Student: What is the target, and where does the binder sit on it?

Tutor: It is the toxin YafO from Pasteurellaceae, possibly just one domain. A helical minibinder lies across helices and loops that present aromatic and acidic side chains.

Student: Here are the sequences.

Target: MPAKFTFLPILTNIPYIDRLAVGLALHHDTGKYPDFLGHSGGFEQNAKASDSQLHKIHIALYQNDWTLRTWQKRSGYTRTCDNFVIYVRHFFFDDCFQIIDILTPDAHKTLDSRISHYIELAEQFHALNQQEMSVIDFYTSSHQISKTITLTR

Starting binder: MSDLEEELEEIEEEYDEAWFKIRREFRATMKRLKSEIEQNHAETGDDELFTELLAGLIEINDGFSDIYKAGRKGFEEALEEARKQ

Here is the predicted structure of the unmutated complex.
Amino acid sequence: MPAKFTFLPILTNIPYIDRLAVGLALHHDTGKYPDFLGHSGGFEQNAKASDSQLHKIHIALYQNDWTLRTWQKRSGYTRTCDNFVIYVRHFFFDDCFQIIDILTPDAHKTLDSRISHYIELAEQFHALNQQEMSVIDFYTSSHQISKTITLTR
Amino acid sequence: MSDLEEELEEIEEEYDEAWFKIRREFRATMKRLKSEIEQNHAETGDDELFTELLAGLIEINDGFSDIYKAGRKGFEEALEEARKQ
């Protein structure tokens, strides 16, 4: 099933949030990487975070990110930087995802202090019932924004 | 740090750990049942049975979510009341 992405209301004012949501949907639907996304992973070293279906993926946000040795000319699978998108996959409605945070700057240094908070937010998403889920506006890869997104390997 | 505050922290940790164990098992079971329902639908094409079984599973999931939300709210209110004492 096509991936559907929403985001926490507090993120609404981020100018690129819609494009990020569509980019993540494209990534999940195709396995390819929007050029602004990089290496992804879970929280395998934290049992509660992993159980909550938390995910993280690198994102290029600043002009200098694009020129990093760890980013430039790399495939999406290998691109890294010091910014993360934090998001959750619903455990039951498993085509539904929610962006929880854009962790920047110094994402690696700050992640561990944020994990408990991210788990709480993820659990709120999991606790949404069918009706609550049904009224959420989701972005998919079919959104016209997808035409502006360059996919890479 | 007071002895009460330390005790309340320990109780909250125990509550969170108990719920982690319960929800982990619940979710594993729900995922497996959903997968079985989807596989049966793919094999049989029986849309009526699929809709009926999925609706039942959704009701179970909604019930668990309601119990969790109510329990968490009640627990948090009890902790706040204890801190006022």

How should I read the results?

Tutor: The structures and binding effects are plausible, but all are computed, not measured. Each trial mutates the reference, the best design so far, and is compared with it.

Student: What does G71→D do?

Tutor: Binder G71, in helix 2, has no stable target contact. The mutation is expected to leave affinity about unchanged, so it is not kept. Aspartate makes no contact either.

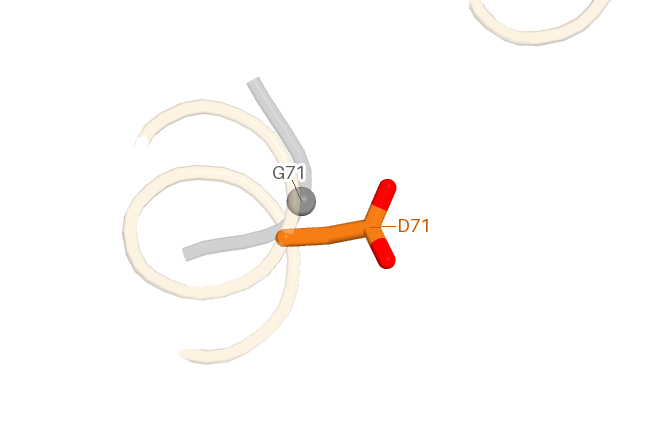
G71→D, with no target residue near enough to draw; close-ups show old side chains in gray, new ones in orange and target residues in blue. Throughout, dashed lines are the polar contacts of just the one model drawn; the text goes by what most predictions agree on, which may be fewer bonds.

Student: And E59→A + S65→Q + D66→N?

Tutor: On binder helix 2, E59 has no steady partner, S65 rests against target A127, and D66 grazes target N129. The set is expected to enhance affinity and becomes the reference. Contacts hardly change. Shedding negative charge near an acidic site may help, but no single mutation can take the credit.

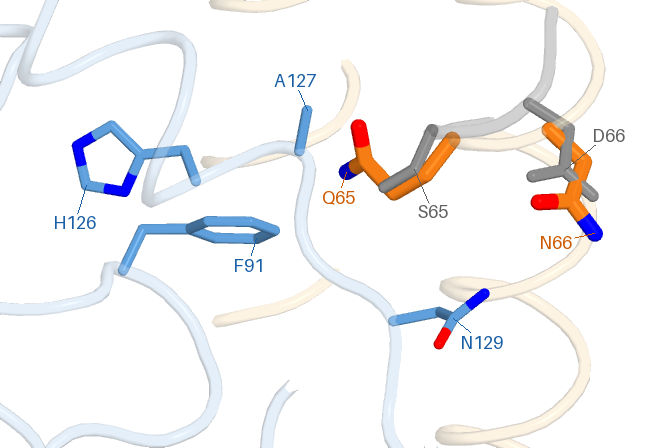
S65→Q + D66→N beside target F91, H126, A127 and N129.

Student: What about Q65→A, where glutamine rests on target A127?

Tutor: Little change in affinity is expected, and Q65 stays. Alanine still meets A127, while binder N61, N66 and Y68 gain contacts with target F92, N129 and A127, respectively. The glutamine amide seems dispensable.

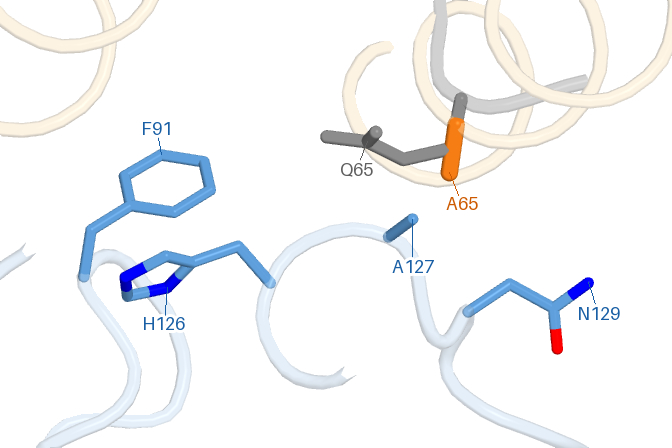
Q65→A beside target F91, H126, A127 and N129.

Student: How does K34→E + L57→M + D62→E fare?

Tutor: K34, in binder helix 1, lies against target F92, hydrogen-bonds to its backbone and forms a salt bridge with target D94. On helix 2, L57 touches F92, while D62 meets target N129 and bonds to the backbone of Q130. This trial is expected to reduce affinity sharply. No reliable binding arrangement emerges. Glutamate could repel D94, though that mutation is not isolated.

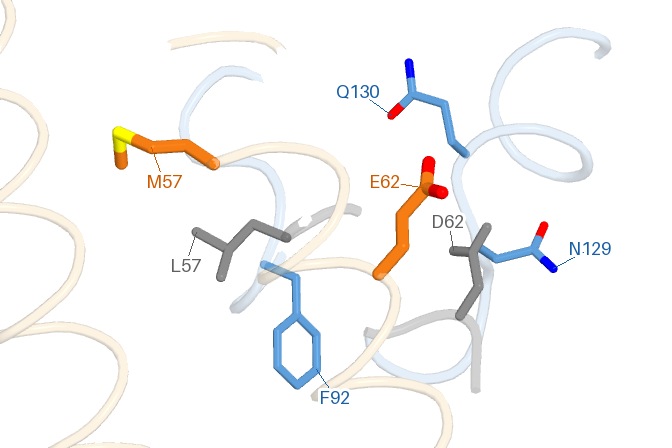
L57→M + D62→E near target F92, N129 and Q130.

Student: What happens with Q65→M, at the contact with target A127?

Tutor: It is expected to hurt. Methionine keeps A127 and reaches target F91, and binder N61 picks up target F92. These added contacts do not explain the loss.

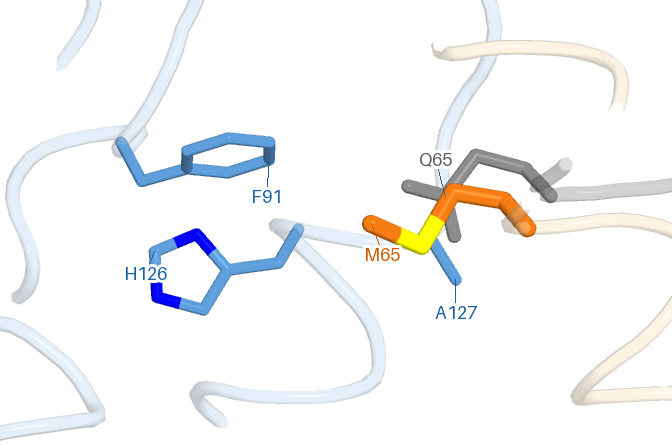
Q65→M beside target F91, H126 and A127.

Student: And E17→R + D62→Y + N66→F?

Tutor: Binder E17, in helix 1, pairs with target K48; D62 engages target N129 and Q130, and N66 brushes N129. Together the mutations are expected to reduce affinity. R17 and F66 have no steady partners, and Y62 keeps only N129. Binder K69 also loses its bonds to target A127 and E132. The lost polar interactions probably outweigh contacts gained elsewhere.

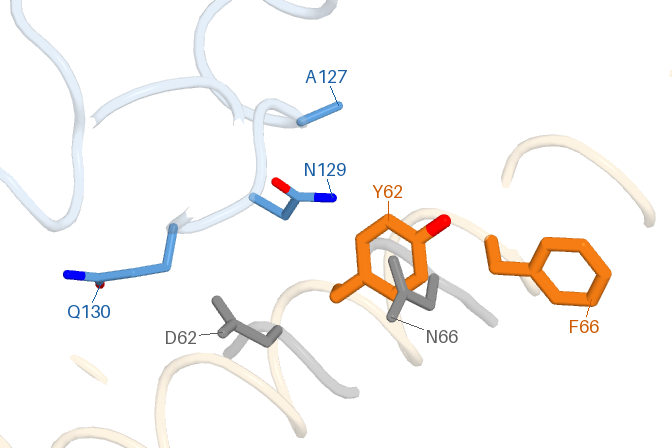
D62→Y + N66→F near target A127, N129 and Q130.

Student: What if Q65→R replaces the glutamine against target A127?

Tutor: That is expected to hurt. Arginine adds a hydrogen bond to the A127 backbone, but binder K69 loses its own, and binder D62 leaves target N129 and Q130. Despite gains elsewhere, the long side chain may unsettle its neighbors.

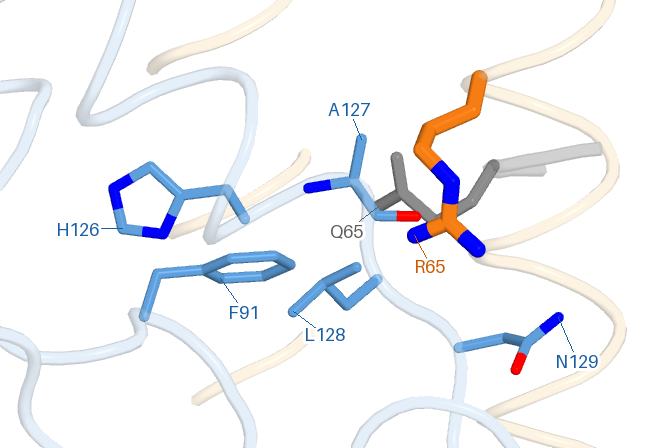
Q65→R among target F91, H126, A127, L128 and N129.

Student: How about M30→F + K34→I + K69→R?

Tutor: On binder helix 1, M30 touches target F92, and K34 holds F92 and D94. On helix 2, K69 lies against target A127, bonds to its backbone and pairs with E132. The combination is expected to hurt badly, and the binder cannot be placed with confidence. Isoleucine cannot supply lysine's polar bonds and phenylalanine may crowd F92, but their effects cannot be separated.

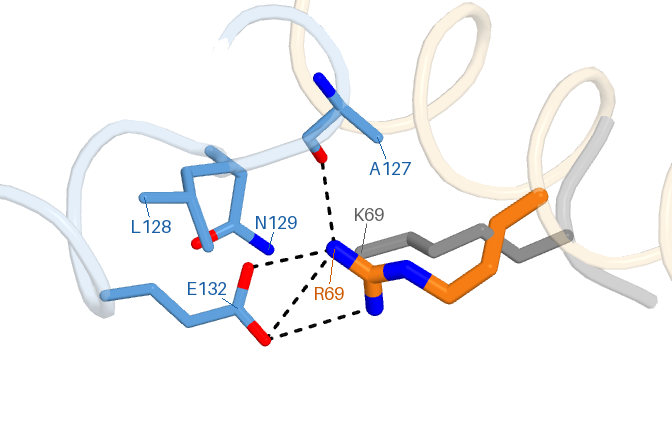
K69→R near target A127, L128, N129 and E132.

Student: What does L54→Y do?

Tutor: Binder L54, in helix 2, only skims target F92. Tyrosine is expected to reduce affinity. It lies more fully against F92, so the contacts offer no clear reason.

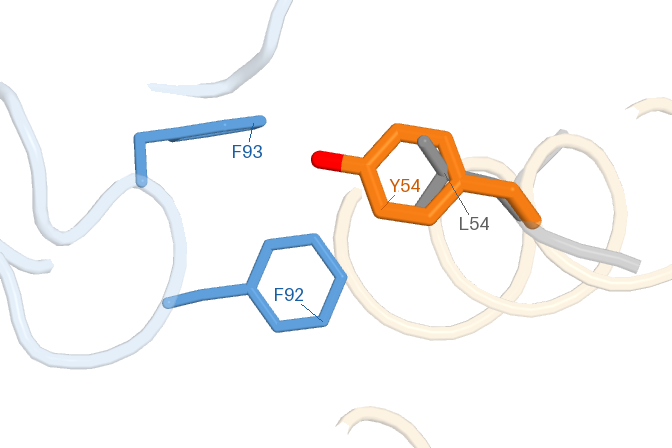
L54→Y beside target F92 and F93.

Student: And F20→N?

Tutor: Binder F20, in helix 1, leans on target K48 and D51. The mutation is expected to help, and it joins the reference. N20 has no lasting contact, while binder N66 gains a hydrogen bond to target N129. Perhaps those charged target residues are better left in water than covered by a hydrophobic ring.

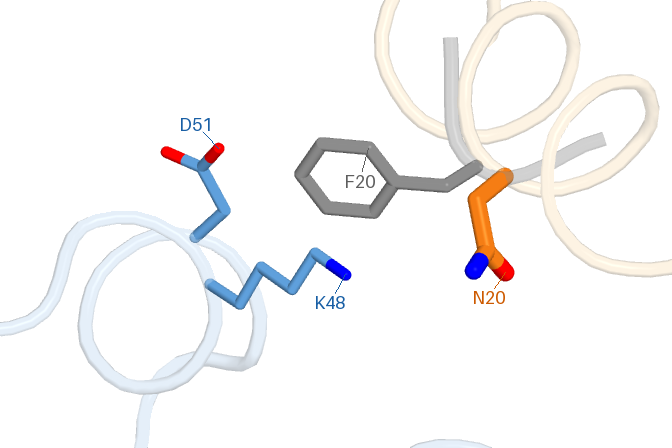
F20→N beside target K48 and D51.

Student: What comes of E7→R + E38→F + G71→D?

Tutor: Binder E7 and E38, in helix 1, lack steady target contacts, as does G71. This set is expected to enhance affinity and is carried forward. The new residues make none either, so contacts do not explain it. G71→D alone is neutral in its earlier trial; a less negative binder overall is one possible reason.

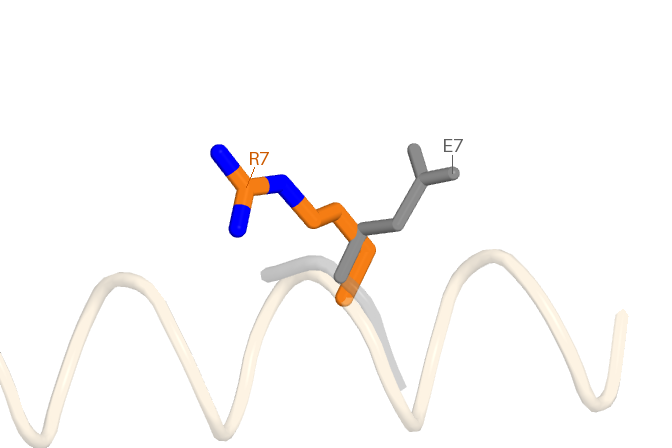
E7→R, with no target residue close enough to draw.

Student: How does I58→V + N61→Q + N66→E compare?

Tutor: Along helix 2 of the reference, I58 touches target F92 and Q130, N61 touches F92, and N66 bonds to target N129. The trial is expected to reduce affinity greatly. V58 keeps its partners, and Q61 adds target F93 and a backbone bond to L128. E66 still bonds to N129 but sits near target E132, so repulsion may contribute.

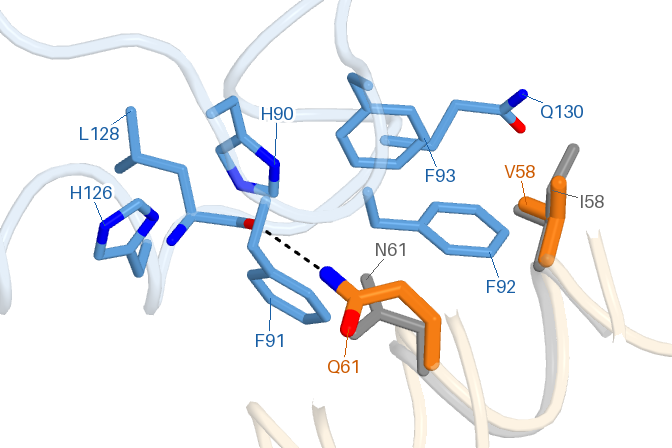
I58→V + N61→Q near target F91, F92, F93, L128 and Q130.

Student: And R27→Q + I58→R + K69→R?

Tutor: Binder R27, in helix 1, lies on target F91 and pairs with E123. I58 meets target F92 and Q130, and K69 holds target A127 and E132. These mutations are expected to hurt severely, leaving no trustworthy pose. Losing a salt bridge and pushing a charge against F92 are both plausible causes.

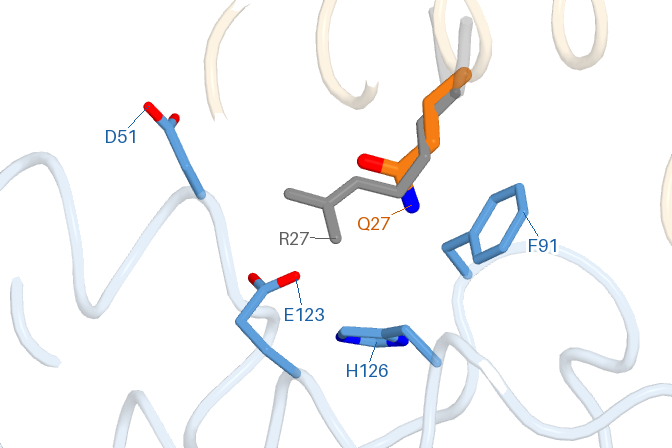
R27→Q, laid onto the earlier design's pose, near target D51, F91, E123 and H126.

Student: What about E6→K?

Tutor: Binder E6, in helix 1, does not engage the target. Affinity is expected to stay much the same, so the reference stands. Lysine finds no partner either, suggesting that extra positive charge does not help everywhere.

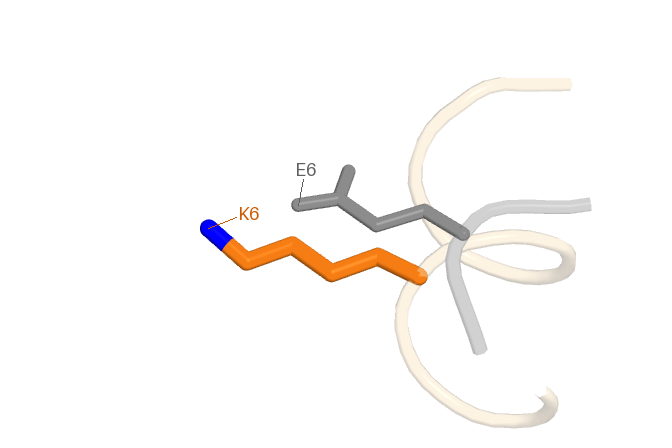
E6→K, with no target residue within drawing range.

Student: What follows from R23→K + A59→D + K69→Q?

Tutor: Binder R23, in helix 1, holds target E123 by a salt bridge and a backbone hydrogen bond. A59 is free, and K69 engages target A127 and E132. The set is expected to reduce affinity steeply, and its placement is uncertain. Lysine may not reproduce arginine's bonding, and glutamine has no charge to offer E132.

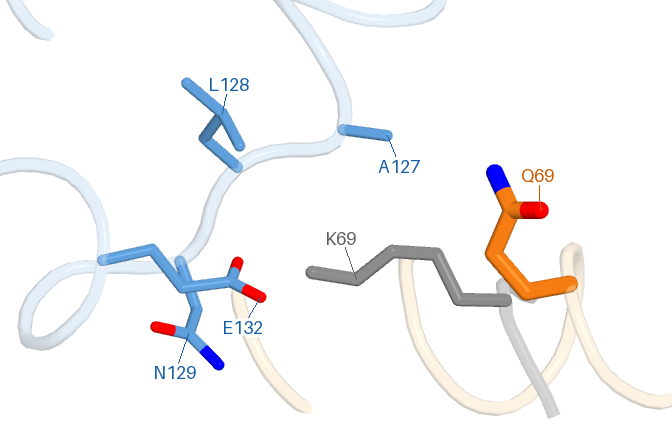
K69→Q near target A127, L128, N129 and E132.

Student: And R23→K + R27→D + M30→F?

Tutor: Both binder arginines pair with target E123, while R27 and M30 cover target F91 and F92, respectively. Replacing them is expected to hurt greatly. No dependable pose remains. Aspartate facing E123 is a likely liability, though the other mutations may contribute.

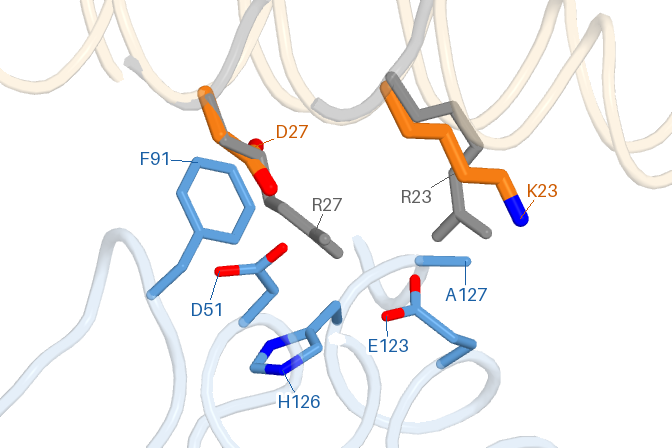
R23→K + R27→D, laid onto the earlier design's pose, near target D51, F91, E123, H126 and A127.

Student: How about F26→L + M30→Q + N61→V?

Tutor: Binder F26, in helix 1, just reaches target F91; M30 and N61 flank target F92. This trial is expected to reduce affinity by a wide margin. The binder shifts, with L26 and V61 against F92 and Q30 bonded to its backbone. Binder R27 loses its salt bridge to target E123, and R23 its backbone bond there. Repacking around F92 may pull the arginines out of register.

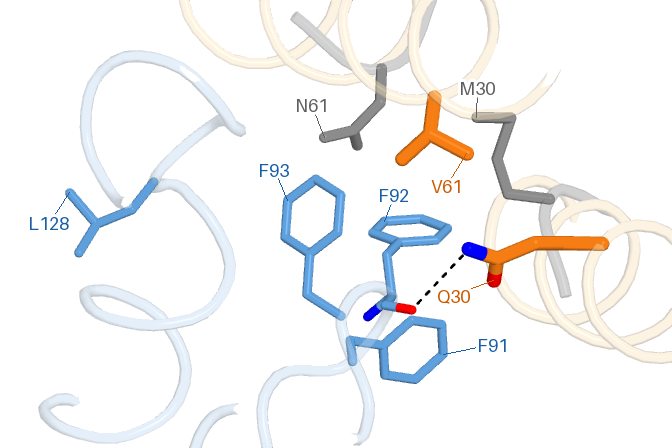
M30→Q + N61→V near target F91, F92, F93 and L128.

Student: What does R27→Y + Q65→F + K69→A do?

Tutor: Binder R27 engages target F91 and E123, Q65 touches target A127, and K69 holds A127 and E132. The mutations are expected to hurt heavily. In a shifted pose, Y27 meets target D51 and F91 and hydrogen-bonds to E123, F65 moves to target I119, E120 and E123, and A69 has no stable contact. Aromatic packing apparently cannot replace the lost salt bridges.

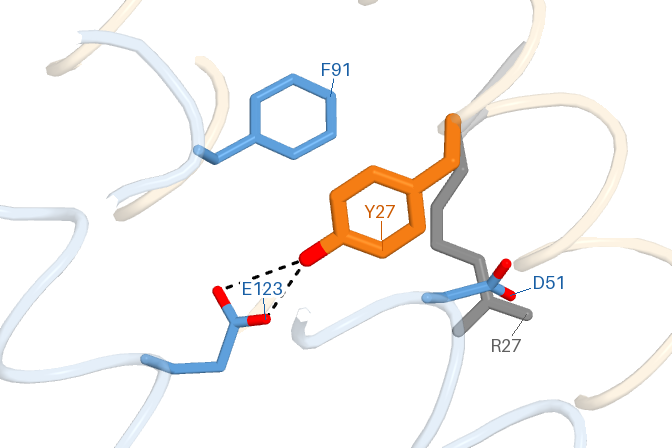
R27→Y, with the old binder laid onto the new pose, near target D51, F91 and E123.

Student: And M30→I + I58→M + N66→Q?

Tutor: Binder M30 and I58 touch target F92, I58 also meets target Q130, and N66 bonds to target N129. The set is expected to reduce affinity sharply. Both hydrophobic replacements keep F92; I30 adds target F91, and M58 trades Q130 for F93. Q66 loses N129, binder D62 releases N129 and Q130, and binder R23 loses its backbone bond to target E123. Broader aromatic coverage seems to come at the cost of polar bonds.

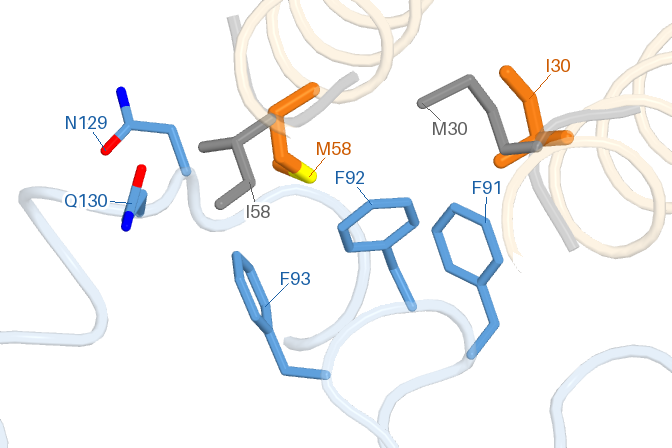
M30→I + I58→M near target F91, F92, F93, N129 and Q130.

Student: Which design is best overall?

Tutor: The one carrying E7→R + F20→N + E38→F + E59→A + S65→Q + D66→N + G71→D, which together are expected to enhance affinity greatly over the start.

Its sequence: MSDLEERLEEIEEEYDEAWNKIRREFRATMKRLKSEIFQNHAETGDDELFTELLAGLIAINDGFQNIYKADRKGFEEALEEARKQ

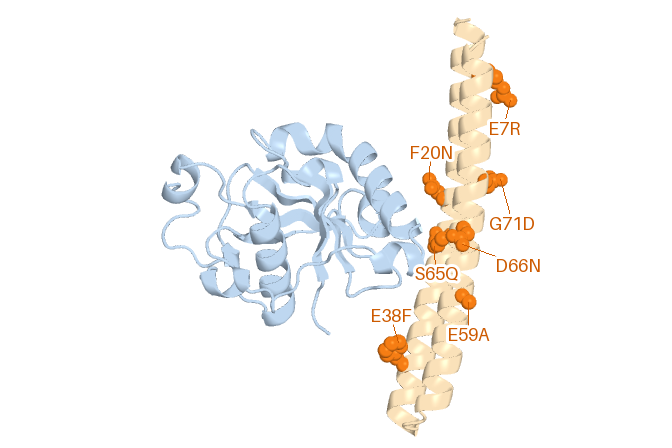
The final complex, with the target pale blue, the binder pale orange and side chains that differ from the start as orange spheres.

Student: So what does this target want from a binder?

Tutor: The predictions favor snug packing around target F91 and F92, bordered by positive charges. Binder M30, L57 and I58 supply nonaromatic hydrophobic side chains to F92, joined by N61, while R27 and K31 lie against F91. Long basic side chains meet the target's acids: R23 and R27 at E123, K34 at D94, and K69 at E132. Short polar D62 and N66 bond to target Q130 and N129, and Q65 and Y68 cover target A127. Most of these roles are inferred from contacts and combined mutations.

Single mutations favor asparagine over phenylalanine at binder position 20, leucine over tyrosine at 54, and glutamine or alanine over methionine or arginine at 65. The predictions discourage giving up the salt bridges to E123, D94 and E132, placing acids directly against those residues, or adding packing that displaces existing hydrogen bonds.